# Minibinder design against the DUF1643 domain-containing protein

Target, the DUF1643 domain-containing protein from Actinomycetes: MQASDQRILCAILLNPPLRPAEATISHRNLIVALPLTGCSRLKIANLVDLPSKDQVELASLEVTEQDLARSRPLLSAAIEDADEVLFAWGTKKLAGTSGRLLDEQAKWMRSLVKPSQRVWMVGGTPRHPSRWRQFVGPEKQRVTGPTFEARLAKVLTNHDLNGPCQEALGNQPVIPMSRRP

Starting minibinder: DDDDSEANRRFVRDLERALEAAAEDPSKPITIPSADGKHLITVYATAHPYKPGRYYYTFEAVRRPN

Co-folded model of the target and the binder:
């Protein structure tokens, strides 16, 4: 594949933001990641097109199969159009039926990723972009570097979903509670 | 960390204004430059599927021509 100004990165998030401030944080962090993946165009797709303030509110909204079905054509088109994919829908497991349906949606979405596409993750899990600065921040002390970009570059890795399971994908690290906000 | 640079603070304000403007007229997506000027950011607003008057956002970004 030729690296060019036309390479498209599709970032897959959980659901749309409801508030401008939350949209700003995620977008800013995705823009930092974009050139680190070698891509020049960013497109965002969501596992479910149902906005919320956060994952807790989303779980309480009782996500339905119809909500998920509404997003599937957009997800399929976005992944088909992309050169590379970034998994970023979050690592917190939602409770109840909403959580089960979202897990099934993520599994279905993963099945659409083509062998030719690299899959990117921060810290080897589908960590949400709003959590990236905390993940590599000084309080966590996981990663050294003078800037957010430098620290992000050390933990933004690509993964071959059709090859051997990489350490971060197959053996998720146990994150100590003192390192989580 | 360059989170607090003047350029980044301007970008955050511009993005927040763009999100609000896109919500006021969802048929007209709003495009702004990124903080370092290297990307064009297009903001889309979509009506909430269940709550009248509420909206959600998405965006695209593309490297500026140069």
């Amino acid at each position: 594949m030729q690296a060019s100004d036309q390479r498209i990165l599709c970032a897959i998030l959980l659901n749309p933001p409801l508030r401008p401030a939350e949209a700003t944080i995620s977008h800013r962090n995705l823009i930092v990641a974009l050139p680190l993946t070698g891509c020049s165009r960013l497109k965002i797709a969501n596992l479910v097109d149902l906005p919320s303030k956060d994952q807790v509110e989303l779980a309480s909204l009782e996500v339905t199969e119809q909500d998920l079905a509404r997003s599937r054509p957009l997800l399929s088109a976005a992944i088909e159009d992309a050169d590379e994919v970034l998994f970023a829908w979050g690592t917190k497991k939602l409770a109840g039926t909403s959580g089960r349906l979202l897990d099934e949606q993520a599994k279905w979405m993963r099945s659409l990723v083509k062998p030719s596409q690299r899959v990117w993750m921060v810290g080897g899990t589908p960590r949400h972009p709003s959590r990236w600065r905390q993940f590599v921040g000084p309080e966590k002390q996981r990663v050294t570097g003078p800037t957010f970009e430098a620290r992000l570059a050390k933990v933004l890795t690509n993964h071959d979903l059709n090859g051997p399971c990489q350490e971060a994908l197959g053996n998720q690290p146990v994150i100590p509670m003192s390192r989580r906000p | 960390d360059d989170d607090d640079s003047e350029a980044n603070r301007r970008f955050v304000r511009d993005l927040e204004r763009a999100l609000e403007a896109a919500a006021e007229d969802p048929s007209k997506p709003i495009t702004i430059p990124s903080a370092d000027g290297k990307h064009l950011i297009t903001v889309y607003a979509t009506a909430h599927p269940y709550k009248p008057g509420r909206y959600y956002y998405t965006f695209e970004a593309v490297r500026r021509p140069n």

All structures and effects described here were computed from modelled interfaces and their scores; none was measured in an experiment.

## Strand 2 beside Pro51 and Asp49

The first mutant, His39→Tyr/His48→Phe, changed two residues on the binder's strand 2, and predicted binding was reduced relative to the starting design. His39 had only grazed the target's Ile31 and Leu34, while Tyr39 settled against Pro35. His48 had rested on the target's Pro51; Phe48 sat against Asp49 instead. The binder also shifted, and its Tyr50 lost both its contact with Leu50 and its hydrogen bond to Asp67. One plausible reason is that a nonpolar phenyl ring was a poor partner for the charged Asp49, though the two replacements were not separated. The starting design remained the incumbent.

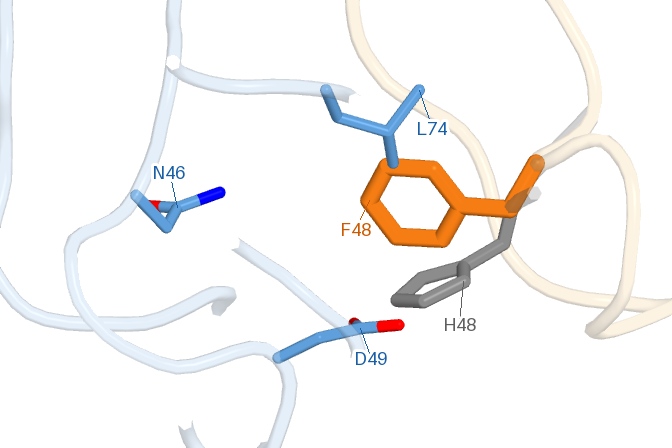
Close-up of His48→Phe, with the old side chain in gray, the new one in orange and the target's Asn46, Asp49 and Leu74 in blue; the old binder is laid onto the new pose. In every panel, a dashed line is a polar contact in that particular model; a bond that most other predictions lack is treated as absent in the text.

## Helix 1 by Pro20 and strand 3 by Leu42

Glu16→Tyr/Arg63→Met paired a helix 1 replacement with one near the end of strand 3, and was predicted to be highly damaging. The contacts do not show why. Tyr16 still lay against the target's Pro20, as Glu16 had. Met63 kept the backbone hydrogen bond to Ser40 and added side-chain contact with that residue. Neither replacement can be blamed on its own, and neither was carried forward.

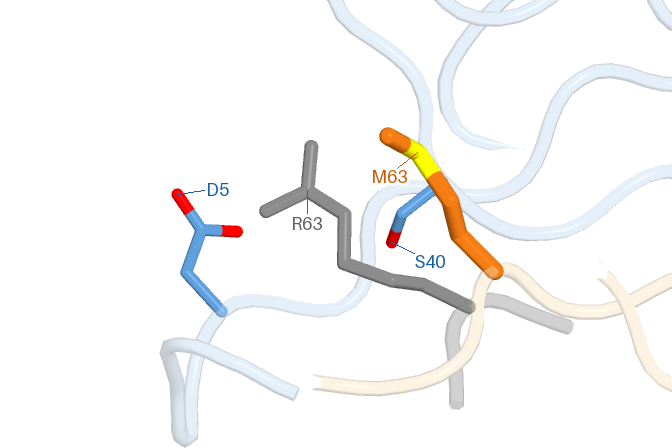
Close-up of Arg63→Met, with the target's Asp5 and Ser40.

Ala61→Val, a single replacement in the middle of strand 3, strongly reduced predicted binding. Ala61 had touched the target's Leu42 and shared a backbone hydrogen bond with it. Val61 kept both, reached Leu34 and added a backbone hydrogen bond to Arg41. The binder shifted, however, and Tyr50 again lost Leu50 and Asp67, moving to Arg70. The small gain in nonpolar contact at position 61 probably did not make up for that disruption. The incumbent was unchanged.

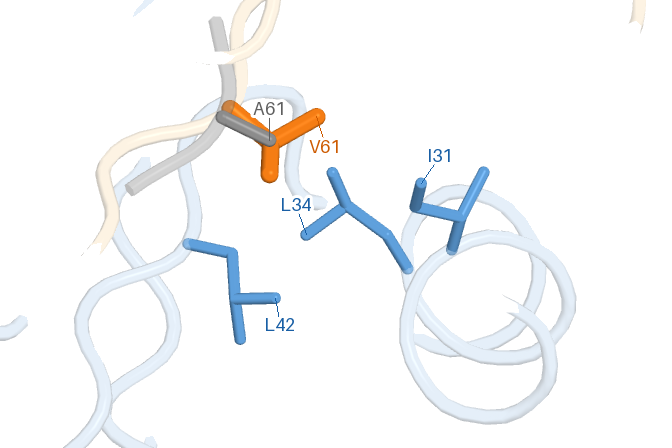
Close-up of Ala61→Val, with the target's Ile31, Leu34 and Leu42.

With Asp1→Glu/Glu16→Arg, predicted binding was essentially unchanged. Asp1, in the binder's N-terminal loop, had only brushed the target's Arg133 and Pro146. Glu1 formed a salt bridge with Arg133, and its side chain hydrogen-bonded to the backbone of Phe148. On helix 1, Arg16 made only slight contact with Pro20, where Glu16 had rested more firmly. Exposed salt bridges often add little because both charges must give up water, which may be why the new pairing brought no visible benefit. The starting design was kept.

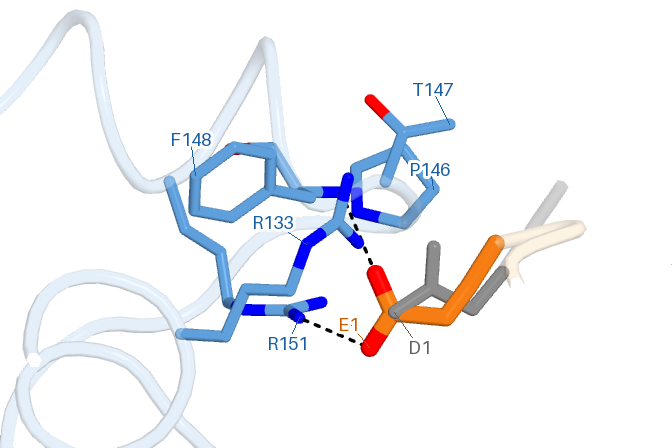
Close-up of Asp1→Glu, with the target's Arg133, Pro146, Thr147, Phe148 and Arg151.

Tyr50→Arg/Ala61→Met was predicted to be severely damaging. Arg50, on strand 2, looked well connected: it stayed against the target's Leu50, formed a salt bridge with Asp67, and its side chain hydrogen-bonded to the backbone of Leu61 and Glu62. Met61 lay against Ile31 instead of Leu42, while keeping the backbone hydrogen bond to Leu42. Loss of the aromatic ring at position 50 may have cost more than the new polar contacts returned, but the pair leaves this open. Neither replacement was retained.

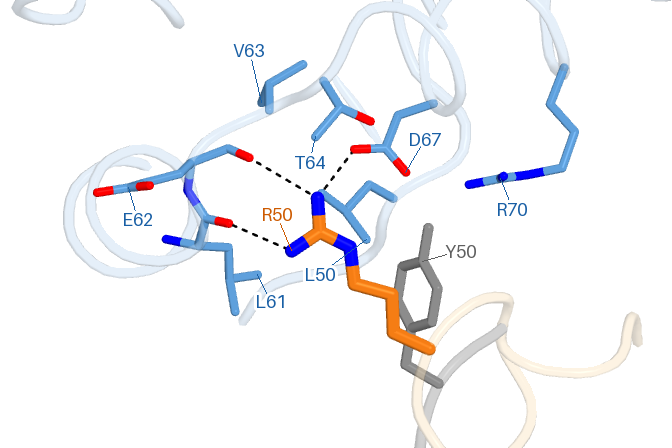
Close-up of Tyr50→Arg, with the target's Leu50, Leu61, Glu62, Val63, Thr64, Asp67 and Arg70.

In the mutant Lys38→Arg/Ala61→Phe, predicted binding was improved, and both replacements passed into the new incumbent. Position 38, in a loop, had no lasting contact with the target before or after. Phe61 lay across the target's His27, Ile31 and Leu42 and kept the backbone hydrogen bond to Leu42. Nearby, Tyr57 and Phe59 reached Pro20. A broad aromatic ring probably covered this largely nonpolar patch better than the smaller Ala. Val and Met are nonpolar too, so greasiness alone does not seem to be enough here.

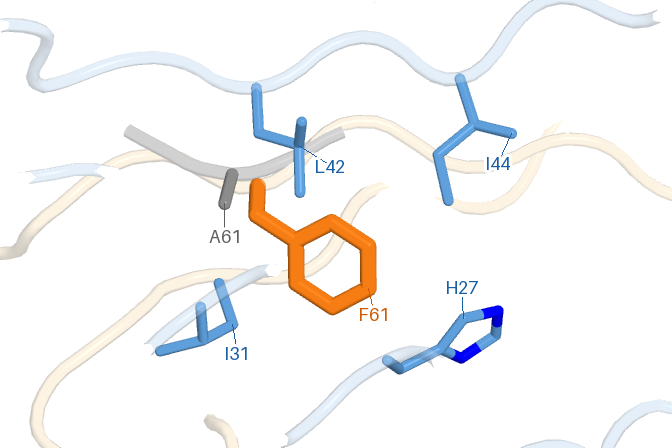
Close-up of Ala61→Phe, with the target's His27, Ile31, Leu42 and Ile44.

## The strand 3 edge by Ser40 and Arg41

Asn8→Lys/Glu16→Gln/Arg63→Glu strongly reduced predicted binding. Lys8 merely grazed the target's Arg28, as Asn8 had. Gln16 lost the contact that Glu16 had made with Ala21. At position 63, Arg had touched Ser40 and held it through a backbone hydrogen bond; Glu63 lost that bond and made only slight contact. Losing this tie between the strand and the target is a likely contributor, but three replacements came together. The incumbent with Arg38 and Phe61 stood.

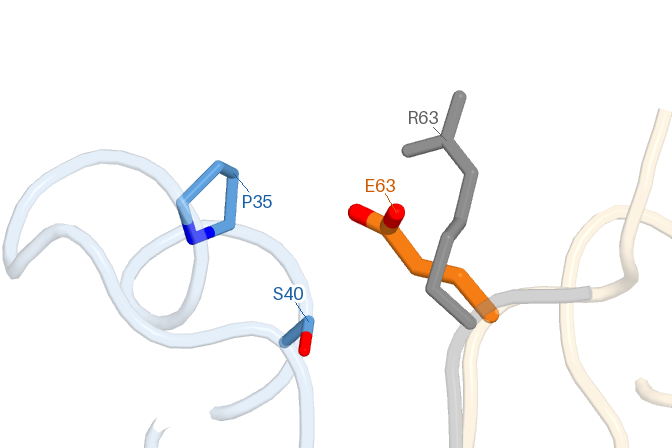
Close-up of Arg63→Glu, with the target's Pro35 and Ser40.

The mutant Asp3→Lys/Glu60→Asp was also predicted to be strongly damaging. In the incumbent, Asp3 in the N-terminal loop formed a salt bridge with the target's Arg28, and Lys3 made no lasting contact. On strand 3, Asp60 retained the salt bridge to Arg41 but lost Glu60's contact with Lys43, and the binder shifted. Swapping a negative charge for a positive one near Arg28 probably favored repulsion. The contribution of the shorter Asp60 could not be isolated, and neither change was kept.

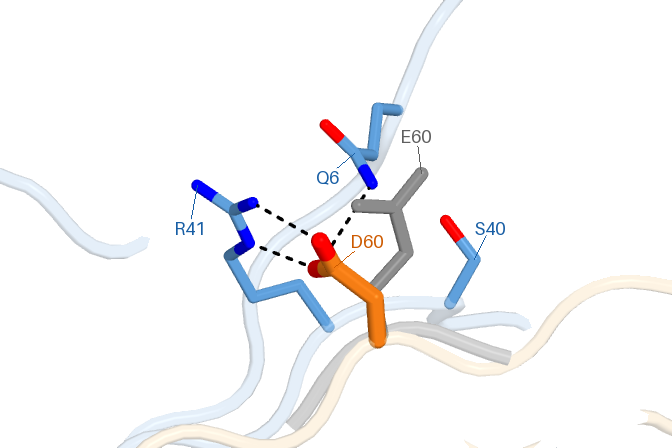
Close-up of Glu60→Asp, with the target's Gln6, Ser40 and Arg41; the old binder is laid onto the new pose.

Val12→Arg/Glu60→Asp/Arg63→Phe gave another large reduction in predicted binding. Arg12, on helix 1, came close to the target's Arg28, whereas Val12 had lightly touched Ala21. Asp60 again kept Arg41 and lost Lys43. Phe63 lost both the side-chain contact and the backbone hydrogen bond to Ser40, and the binder moved. Like charges at Arg12 and Arg28 offer one plausible reason, though not necessarily the main one. The incumbent did not change.

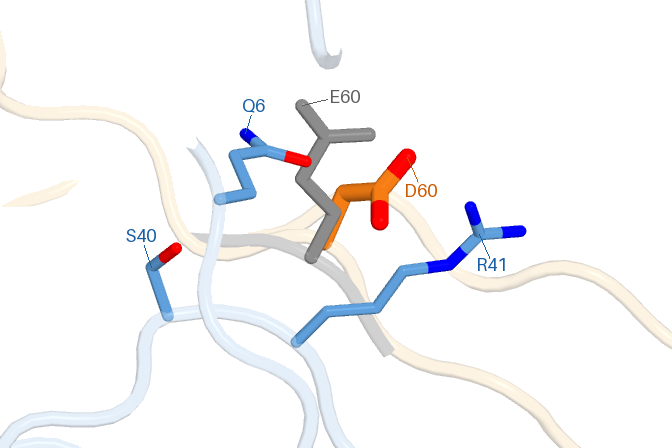
Close-up of Glu60→Asp in this mutant, with the target's Gln6, Ser40 and Arg41; the old binder is laid onto the new pose.

Tyr56→Asn/Val62→Gln replaced two strand 3 residues with polar amides, and predicted binding was reduced. Tyr56 had covered the target's Pro16, Asp49 and Pro51, while Val62 had rested against Arg41. Neither Asn56 nor Gln62 made lasting contact, and the binder adopted a different pose. The smaller, polar Asn was probably a poor substitute for Tyr's cover over the two prolines, although Gln62 may also have mattered. Tyr56 and Val62 were kept.

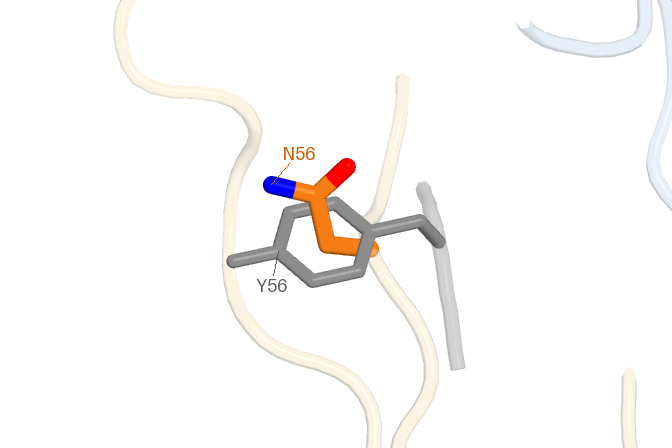
Close-up of Tyr56→Asn, with the old binder laid onto the new pose and no target residue close enough to be drawn.

## Helix 1 over Thr24, His27 and Arg28

For Leu15→Glu/Arg63→Met, predicted binding was improved, and both replacements joined the incumbent. Leu15 had lain against the target's Ala21; Glu15 turned to His27 and hydrogen-bonded to both Thr24 and His27. Met63 reached Leu34 and preserved the backbone hydrogen bond to Ser40. Elsewhere, Phe11 gained Thr24 and His27, but Asp3 lost its salt bridge to Arg28. Met's nonpolar side chain plausibly suited Leu34. The same replacement had appeared in the damaging mutant with Tyr16, so its effect may depend on its surroundings.

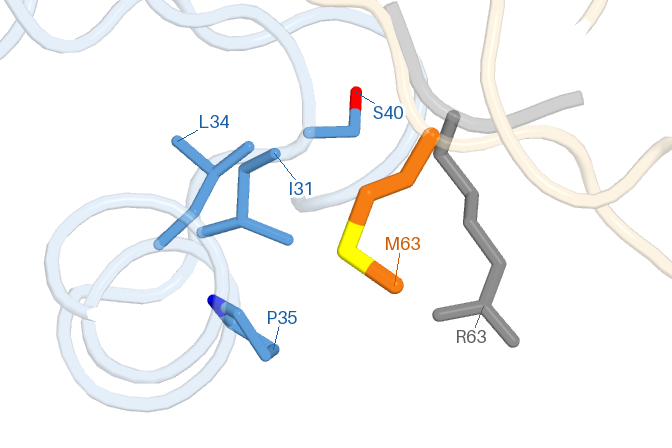
Close-up of Arg63→Met, with the target's Ile31, Leu34, Pro35 and Ser40.

Glu16→Arg/Pro49→Glu/Arg64→Thr was predicted to be advantageous, and all three replacements were carried forward. Arg16 lay against the target's Ala21, where Glu16 had made no lasting contact in this incumbent. Glu49, on strand 2, gave up Pro49's contact with Arg70, and position 64 touched nothing steadily before or after. Asp3 now formed a salt bridge with Arg133. The long Arg16 side chain may have helped through its reach, but the contacts explain the gain only in part.

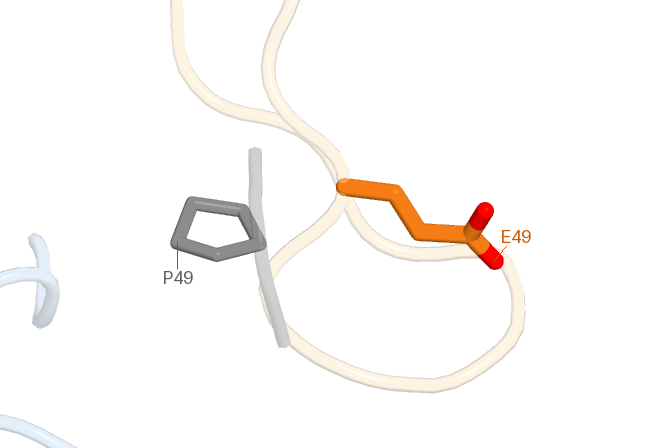
Close-up of Pro49→Glu, with the old binder laid onto the new pose and no target residue close enough to be drawn.

Glu15→Leu, a single replacement, returned the starting residue to helix 1, and predicted binding was improved. In this incumbent, Glu15 had touched the target's Thr24 and formed a salt bridge with Arg28. Leu15 gave up that salt bridge but lay against Thr24, His27, Arg28 and Ile31. Asp4 also gained a salt bridge to Arg133, and Phe11 reached Ile31. The likely advantage is that a nonpolar side chain suited this broad contact, Ile31 especially. Leu15 became part of the incumbent.

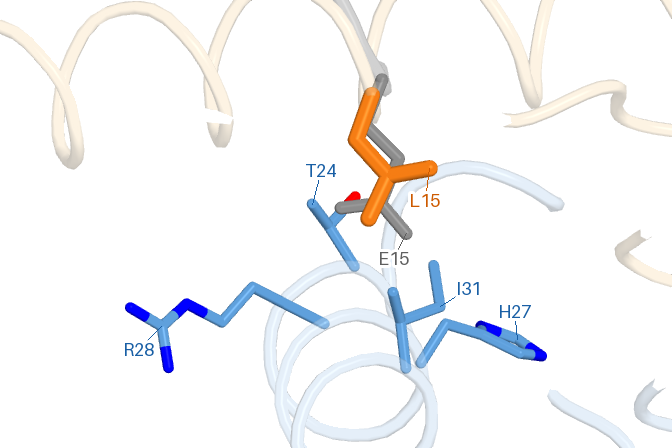
Close-up of Glu15→Leu, with the target's Thr24, His27, Arg28 and Ile31.

With Leu15→Phe/Leu19→Tyr, predicted binding was reduced. Phe15 touched the same four target residues as Leu15. Tyr19 made more contacts than Leu19, which had met only Thr24: it lay against Pro20, Ala23, Thr24 and His27, and its side chain hydrogen-bonded to His27 and to the backbone of Pro20. At the same time, Asp4 lost its salt bridge to Arg133 and Phe11 lost Ile31. The added bulk may have disturbed the fit, but the contacts do not settle it. Both leucines stayed.

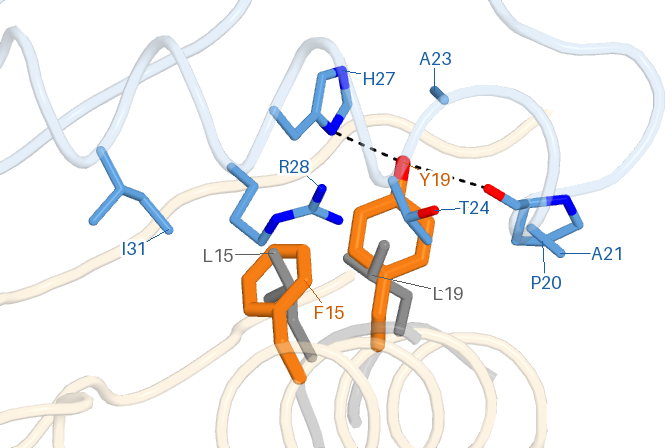
Close-up of Leu15→Phe/Leu19→Tyr, with the target's Pro20, Ala21, Ala23, Thr24, His27, Arg28 and Ile31.

Leu15→Phe/Arg16→Met was predicted to be tolerated, with no clear change. Phe15 again met Thr24, His27, Arg28 and Ile31, and Met16 kept Arg16's contacts with Ala21 and Thr24. Phe11 lost Ile31, while Leu19 gained Ala23. Leu and Phe are both nonpolar and probably serve similarly at position 15. That shifts some suspicion for the previous reduction onto Tyr19, without proving it. The incumbent was retained.

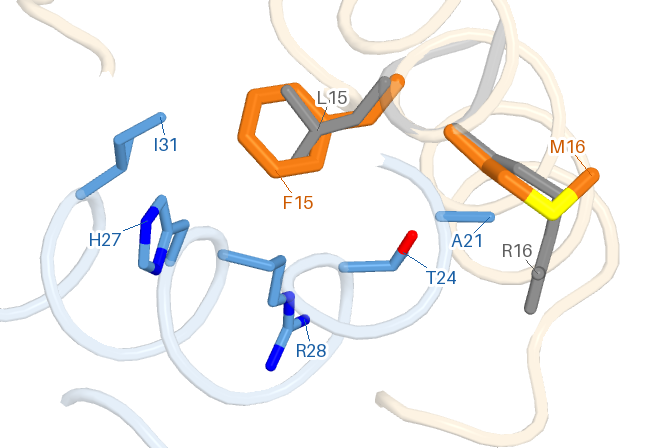
Close-up of Leu15→Phe/Arg16→Met, with the target's Ala21, Thr24, His27, Arg28 and Ile31.

## Around Pro20, Pro16 and Ala21

Asp4→His/Phe59→Thr left predicted binding about the same. His4 only grazed the target's Arg133, losing Asp4's salt bridge. On strand 3, Thr59 stayed against Pro20, hydrogen-bonded to His27 and formed a backbone hydrogen bond with Ile44. Thr59's new polar contacts may have balanced the lost charge pairing, though the two effects were not measured apart. Asp4 and Phe59 remained.

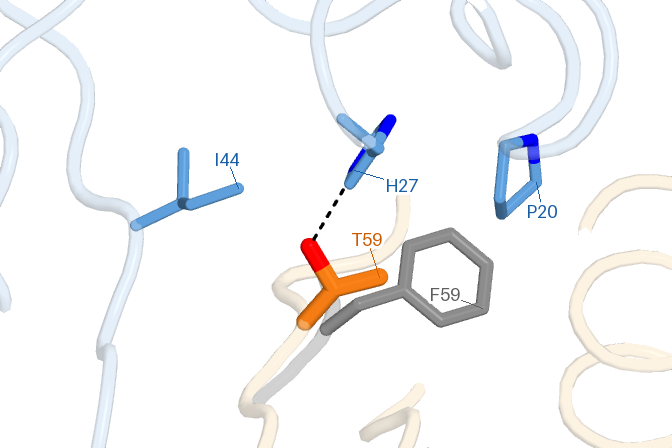
Close-up of Phe59→Thr, with the target's Pro20, His27 and Ile44.

Tyr56→Val, made alone, was predicted to be neutral. Val56 kept the contacts with the target's Pro16 and Pro51 but lost Tyr56's contact and hydrogen bond with Asp49. His48 then hydrogen-bonded to Asp49. Nonpolar cover over the prolines was probably the more important feature, and Val could still supply it. Tyr56 was kept in the incumbent.

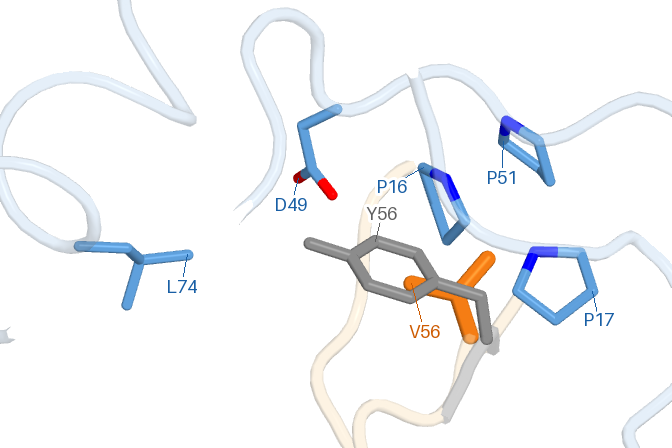
Close-up of Tyr56→Val, with the target's Pro16, Pro17, Asp49, Pro51 and Leu74.

Arg16→Met, also made alone, left predicted binding unchanged. Both side chains lay against the target's Ala21 and Thr24. The length of the side chain therefore seems to matter more here than its positive charge. The incumbent kept Arg16.

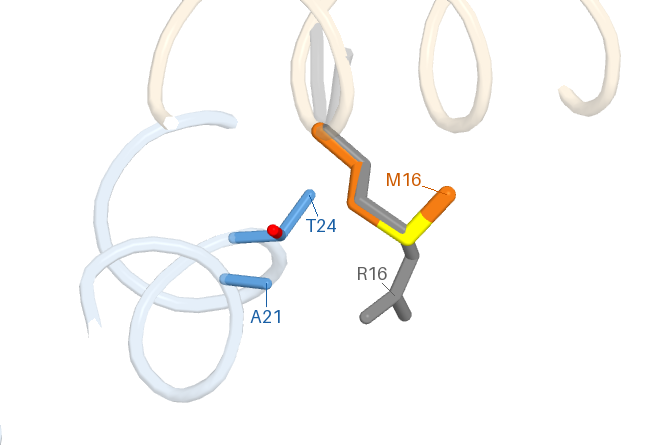
Close-up of Arg16→Met, with the target's Ala21 and Thr24.

The best design overall was the mutant that restored Leu15. Its predicted binding was far better than that of the starting design, from which it differed by Glu16→Arg, Lys38→Arg, Pro49→Glu, Ala61→Phe, Arg63→Met and Arg64→Thr.

Best design: DDDDSEANRRFVRDLRRALEAAAEDPSKPITIPSADGRHLITVYATAHEYKPGRYYYTFEFVMTPN

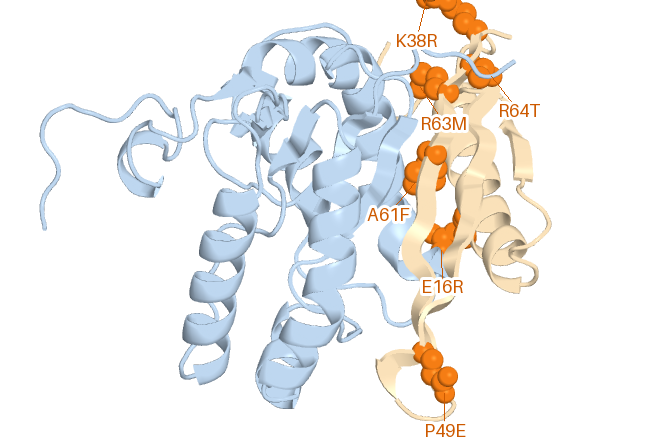
The whole final complex, with the target in pale blue, the binder in pale orange and the side chains that differ from the start as orange spheres.

## What this target wants from a binder

The predictions favored a nonpolar core where helix 1 and strand 3 met the target's Thr24, His27, Ile31 and Leu42. Position 15 called for a nonpolar side chain: Leu was better than Glu when tested alone, and Phe appeared tolerable. Position 61 favored Phe. Val was damaging alone, and Met was part of a damaging pair. Position 16 accepted Arg or Met against Ala21 and Thr24.

On strand 3, position 56 needed nonpolar cover over Pro16 and Pro51, which Tyr or Val provided. Position 63 seemed to need its backbone hydrogen bond to Ser40, with Met supported only in some surroundings. Keeping Glu60 near Arg41 and Lys43 was the safer choice, since both mutants with Asp60 fared badly, but always alongside other changes.

Around Arg28 and Arg133, the predictions favored acidic residues in the binder's N-terminal loop and advised against added positive charge, although Asp4 itself may be dispensable. Tyr50 was best left alone. More contacts did not guarantee a better design: Arg50 and Tyr19 both gained hydrogen bonds in mutants whose predicted binding fell.